# Recognition of L-dopachrome isomerase by a minibinder

The target was L-dopachrome isomerase from Protostomia.

Target sequence: MPHFRLETNVSKSKVTPEILKKISAAVAKTLGKPESYVVVTIVPDQLMHWDGDDKPCGTATLMSIGSLGVEQNKKHAAVLYPLLKKELGIPDDRLYITFSDQSSSNVGYSGTTFQTILG

Starting binder sequence: GSEELEEELEELKAILEIMEEDYERILERLKKVDDPYIKRLLAEMLSKIKAQMMELEAEIRAAAAAVAAASQ

Folding the sequences together gives this model.
Amino acid sequence: MPHFRLETNVSKSKVTPEILKKISAAVAKTLGKPESYVVVTIVPDQLMHWDGDDKPCGTATLMSIGSLGVEQNKKHAAVLYPLLKKELGIPDDRLYITFSDQSSSNVGYSGTTFQTILG
Amino acid sequence: GSEELEEELEELKAILEIMEEDYERILERLKKVDDPYIKRLLAEMLSKIKAQMMELEAEIRAAAAAVAAASQ
Repeated sequence: MPHFRLETNVSKSKVTPEILKKISAAVAKTLGKPESYVVVTIVPDQLMHWDGDDKPCGTATLMSIGSLGVEQNKKHAAVLYPLLKKELGIPDDRLYITFSDQSSSNVGYSGTTFQTILG
Repeated sequence: GSEELEEELEELKAILEIMEEDYERILERLKKVDDPYIKRLLAEMLSKIKAQMMELEAEIRAAAAAVAAASQ
């Protein structure tokens, strides 16, 4: 159910399956959820503008049913920003991460919703 | 340093506690559901959480051993 989506001007040639695996593991660990639930999407090669230039930048969303909140999101950011800087070269001051806490009724899976599944 | 090792250990334990709470909540839901399709989805979720908890428990044992070694 967690989904991490990053849109970035970083070249597709720098985005490898190994990087997706590292992000998936980090997302699972910081949320306290099984990695088999995690989907990671990176959308590279985007035409982006930040502060008058085209240096590496990005906008991301971490969606989850729970495991998000004021203090928890600070912890998640502390994990994700260094990882994305190390692996993709995106400076931490050129990346917005939106934390999207969804009710189980807003997330569909397997032909139904997580509200139906989880109650 | 050993402070970093101890912080990692405590973080891993906190994550395990979150997973244990999720496991118990889903197990309780499974007991109440009559729909066999939903029961199967819940059973699959429990199996995946259990597998991840076992991996995390192994990480915790390794981290605890590292903390013990660093304090000798």

All structures and binding effects described here were computed rather than measured.

## 1. I18D

With I18D, predicted binding improved over the starting design. In the binder's first helix, I18 had rested against target G32, whereas aspartate made no lasting contact. Binder K48 gained packing on target P34, but binder I15 left target K29, and hydrogen bonds to target S110 and Y37 were lost. These changes did not readily explain the gain, although a position at the interface's edge may suit a charged side chain. This variant became the template, the best design so far, on which further mutations were made.

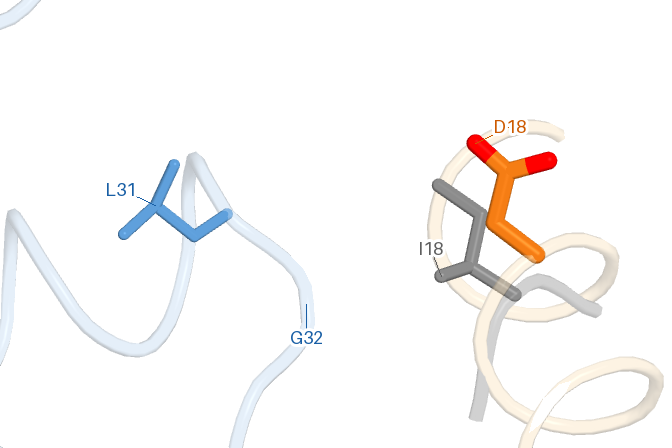
I18D is shown with the old side chain in gray, the new one in orange, and target L31 and G32 in blue. Each close-up shows one of several predicted models, with close polar atoms joined by dashes; the text goes by what most predictions agree on, which may be fewer bonds.

## 2. I15L

The sequence containing I15L was predicted to bind the target more loosely. Binder I15, in the first helix, had only grazed target K29 and G32, while leucine packed against G32. The closer contact did not account for the loss, and isoleucine was retained.

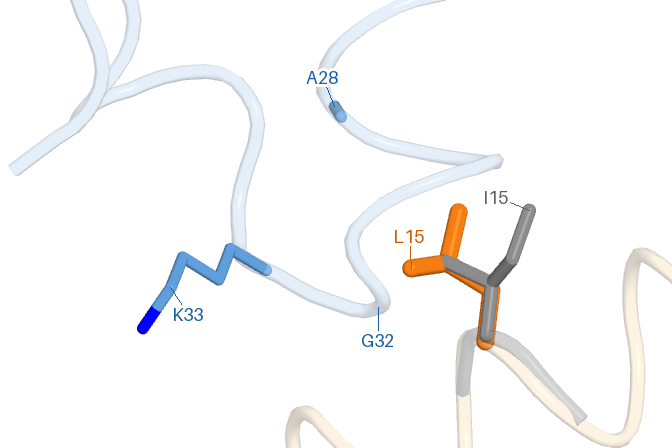
I15L is shown near target A28, G32 and K33, with the old binder superimposed on the new pose.

## 3. M45Y

Relative to the template, M45Y was expected to bind better. Methionine in the binder's second helix had packed against target Y37 and L118. Tyrosine kept both partners and also reached M1 and P34, suggesting that a broad aromatic ring filled this largely nonpolar site more completely. Elsewhere, binder R25 and Y37 gained hydrogen bonds to the backbone of target L118 and S110, respectively. M45Y was carried forward.

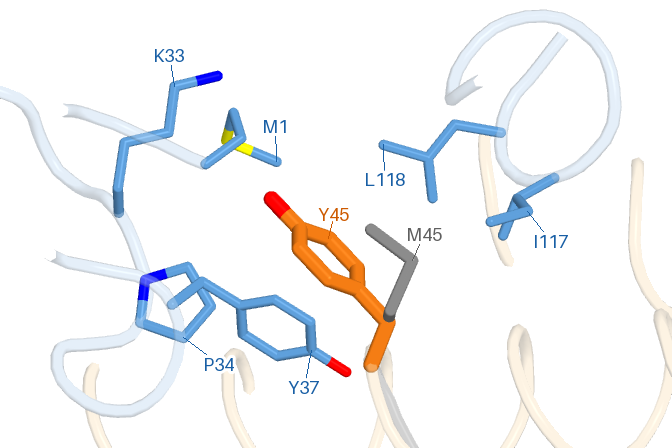
M45Y is shown among target M1, K33, P34, Y37, I117 and L118.

## 4. M19L and R25M

With M19L and R25M, both in the first helix, computed binding weakened. Leucine preserved the contact of binder M19 with target G32. Methionine at 25 could not replace the arginine's hydrogen bond to the backbone of target L118, and binder R29 stopped packing on target I117. This variant alone could not assign the loss to either mutation, and neither was kept.

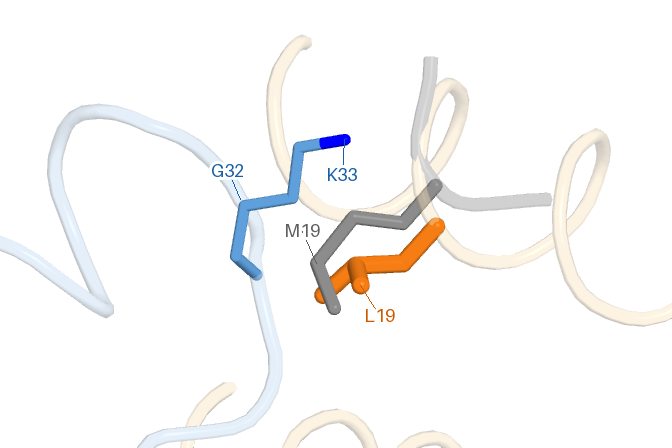
M19L is shown beside target G32 and K33.

## 5. E44A

The sequence containing E44A was predicted to bind with essentially unchanged tightness. Glutamate in the binder's second helix had barely reached target Y37, and the same was true of alanine. Binder I38 lost its contact with target I117, but neither this nor the removal of the charge appeared to matter. The template stood.

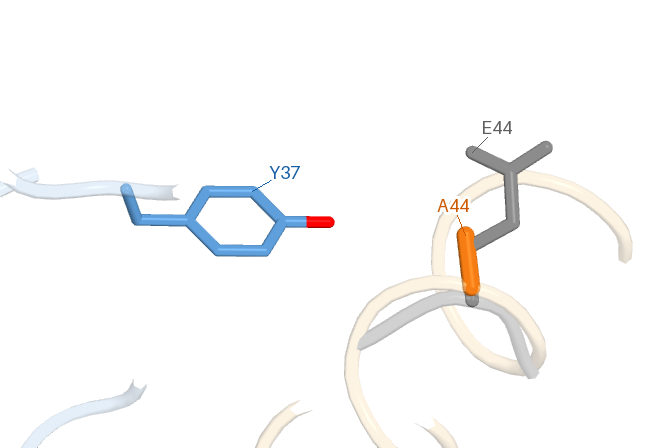
E44A is shown next to target Y37.

## 6. E44V

Relative to the template, E44V was expected to bind about equally well. Valine offered more nonpolar surface than alanine, yet it too only brushed target Y37. Binder position 44 seemed too peripheral to distinguish among these side chains, and glutamate remained.

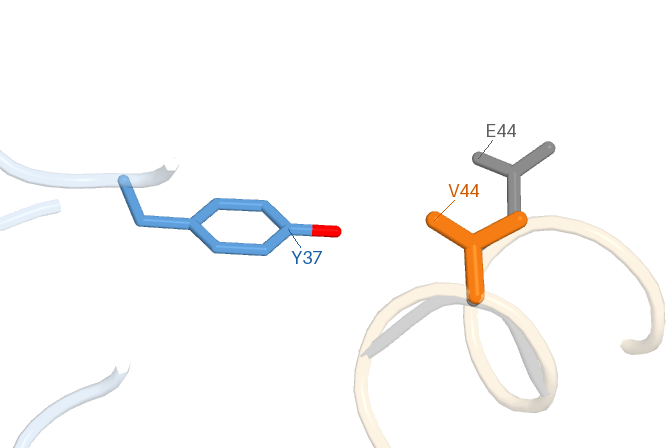
E44V is shown next to target Y37.

## 7. R25M

With R25M alone, modelled binding held steady. The hydrogen bond from binder R25 to the backbone of target L118 again disappeared, and methionine found no stable partner. Such a bond may contribute little when water can satisfy the same groups. The result pointed to M19L, alone or in combination, as the liability in variant 4. R25M was not adopted.

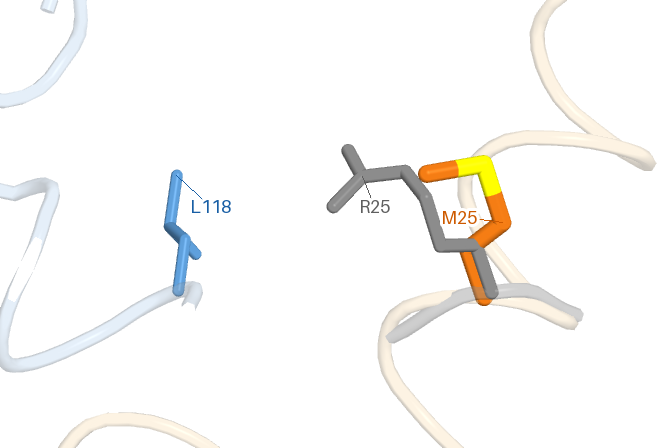
R25M is shown near target L118.

## 8. Y37R

The sequence containing Y37R was predicted to bind about as tightly as the template. Binder Y37, in the second helix, had formed hydrogen bonds with both the backbone and side chain of target S110. Arginine made no persistent contact, so those bonds appeared dispensable. The template was unchanged.

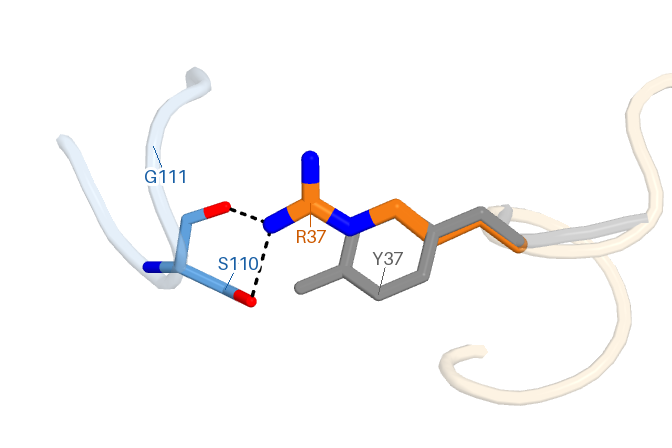
Binder mutation Y37R is shown near target S110 and G111.

## 9. I26W

Relative to the template, I26W was expected to bind much the same. Tryptophan in the first helix kept the isoleucine's packing on target L118 and added a hydrogen bond to its backbone. However, binder R25 lost its own bond to that backbone, and binder R29 and I38 no longer packed on target I117. The gains and losses may have cancelled, and the mutation was not kept.

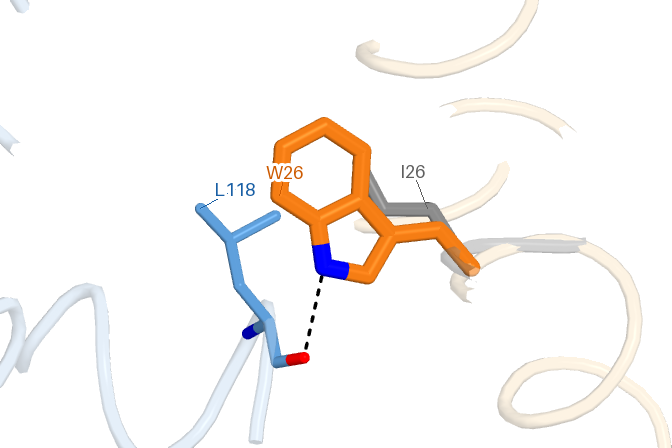
I26W is shown beside target L118.

## 10. D22E and Y37L

With D22E and Y37L, predicted binding stayed level. In the first helix, binder D22 had scarcely touched target K33, whereas the longer glutamate formed a salt bridge with it. Leucine at binder position 37 gave up the hydrogen bonds to target S110. Since losing those bonds had been tolerated in variant 8, the salt bridge probably added little, although compensation could not be excluded. Neither mutation was retained.

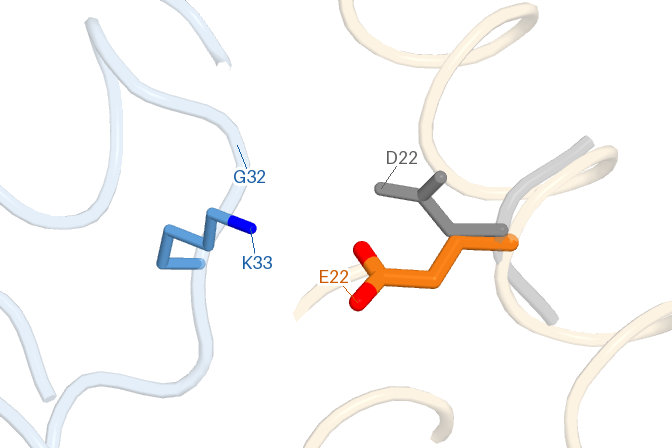
D22E is shown near target G32 and K33.

## 11. Y45W

The sequence containing Y45W was predicted to bind far more loosely. Tryptophan still packed on target M1, Y37 and L118, but exchanged P34 for F114. Binder R25 and Y37 lost their hydrogen bonds to the target backbone, and binder R29 came away from target I117. The larger double ring may have overfilled the site and disturbed the surrounding fit. Both methionine and tryptophan lacked the P34 contact made by tyrosine, which stayed in the template.

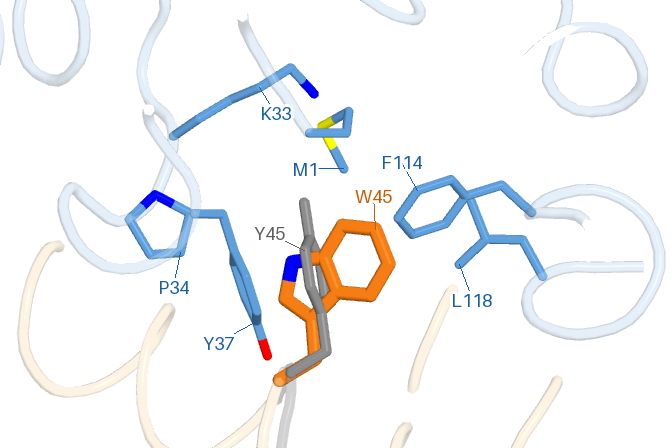
Y45W is shown among target M1, K33, P34, Y37, F114 and L118.

## 12. I38V

Relative to the template, I38V was expected to bind similarly. Isoleucine in the second helix had packed on target T116 and I117, while valine, one carbon smaller, reached only T116. As in variant 5, the I117 contact seemed expendable. The template kept I38.

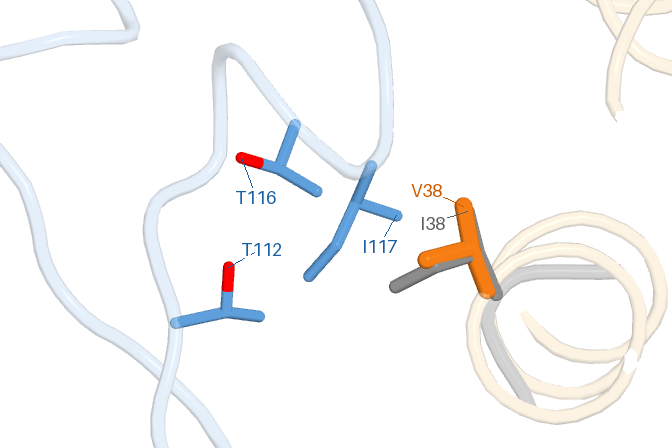
I38V is shown near target T112, T116 and I117.

## 13. M19Q and D22E

With M19Q and D22E, computed binding weakened. Glutamine maintained the packing on target G32 and added a hydrogen bond to its backbone, while E22 this time made no steady contact. Binder Q52 also gained hydrogen bonds to the backbone of target A28 and K33. The added bonds did not explain the decline. The tolerance of D22E in variant 10 cast suspicion on M19Q without isolating it, and both mutations were dropped.

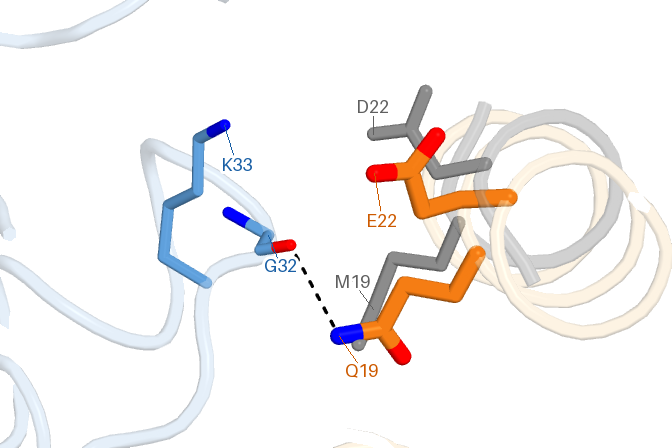
M19Q and D22E are shown beside target G32 and K33.

## 14. K48E and I49L

The sequence containing K48E and I49L, both in the second helix, was predicted to bind more tightly. Glutamate kept the lysine's packing on target P34, S36 and Y37 and added a hydrogen bond to S36, whose hydroxyl is a natural partner for a carboxylate. Leucine, like isoleucine, packed on P34. Binder I15 gained contact with target T30, while binder R29 and I38 lost theirs with target I117. The new bond was a plausible contributor, but credit belonged to the pair, which entered the template.

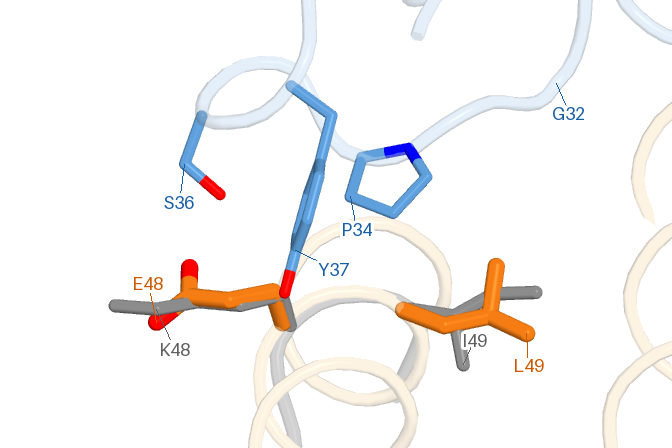
K48E and I49L are shown with target G32, P34, S36 and Y37.

## 15. Y37W and E48K

Relative to the template, the combination of Y37W and E48K was expected to bind worse. Tryptophan at binder position 37 replaced the hydrogen bonds to target S110 with packing on S110 and T112. Restoring lysine at 48 preserved the packing there but removed the bond to target S36. Given the earlier tolerance at 37, the result was consistent with a useful role for E48, although the bulky tryptophan could also have been responsible. The template was retained.

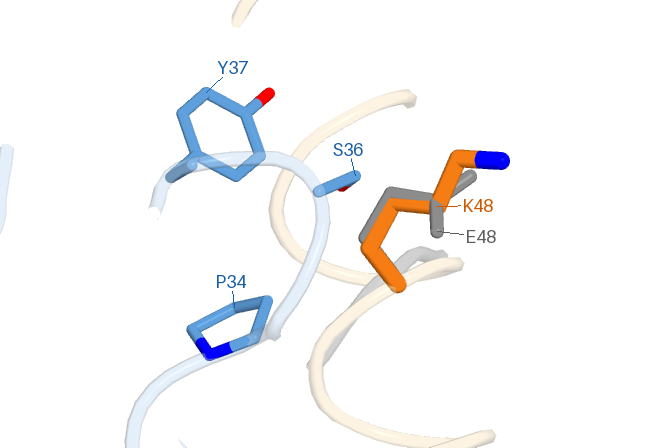
E48K is shown with target P34, S36 and Y37.

## 16. M19F

With M19F, predicted binding weakened sharply. Phenylalanine packed on target K33 as well as G32, but binder I15 moved from target T30 to K29, binder E59 stopped packing on K29, and binder R25 lost its bond to the backbone of target L118. The rigid ring may have unsettled the first helix. Every variant replacing M19 had fared worse, suggesting that a flexible, unbranched, nonpolar chain best suited the surface at G32. Methionine stayed.

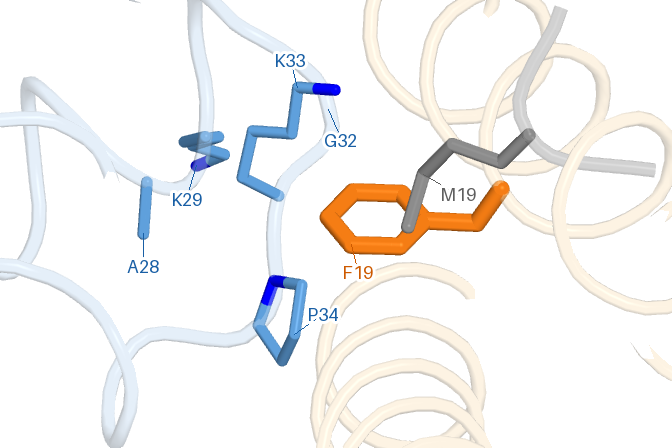
M19F is shown near target A28, K29, G32, K33 and P34.

## 17. I26Y and A62E

The sequence containing I26Y and A62E was predicted to bind more tightly. Tyrosine packed on target L118, as isoleucine had, and neither alanine nor glutamate at 62, in the second helix, made steady contact. The backbone of binder Y45 gained a hydrogen bond to target Y37, while binder R25 lost its bond to target L118 and binder L42 left target I117 and L118. These contacts did not clearly explain the gain or separate the two mutations. Both were carried forward.

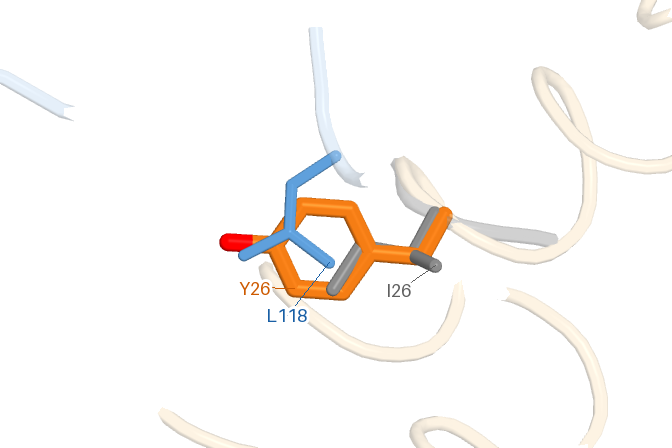
I26Y is shown beside target L118.

## The resulting design

Variant 17 was the best overall, combining I18D, I26Y, M45Y, K48E, I49L and A62E. It was predicted to bind far better than the starting design, with a confidently modelled interface.

Final binder sequence: GSEELEEELEELKAILEDMEEDYERYLERLKKVDDPYIKRLLAEYLSELKAQMMELEAEIREAAAAVAAASQ

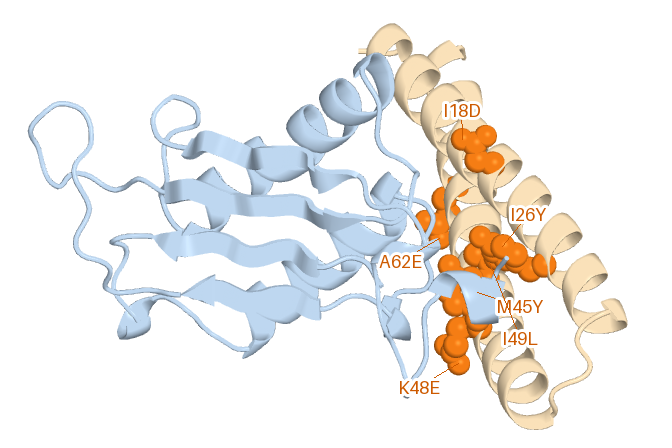
The final complex is shown with the target in pale blue, the binder in pale orange, and side chains that differ from the start as orange spheres.

## What the predictions favored

The clearest preferences were for tyrosine at binder position 45, spanning target M1, P34, Y37 and L118, and for methionine at 19, against target G32. Isoleucine was favored over leucine at 15, and aspartate over isoleucine at 18. Glutamate at 48, bonded to target S36, was favored together with leucine at 49, against P34. Tyrosine at 26, on target L118, was likewise supported only as a pair with glutamate at 62.

Several binder residues supported the final interface without being tested. R29 bonded to the backbone of target T116 and I117, L41 packed on target S110 and I117, and Q52 bonded to the backbone of target E35. E11 and E59 formed salt bridges with target K75 and K29, respectively. Binder positions 25, 37, 38 and 44 tolerated the single substitutions tried.

The predictions argued most strongly against tryptophan at 45 and phenylalanine at 19, and more tentatively against leucine or glutamine at 19. Added bulk or an extra polar bond was no guarantee of better predicted binding, which seemed to depend more on side chains that fitted their sites without disturbing neighboring contacts.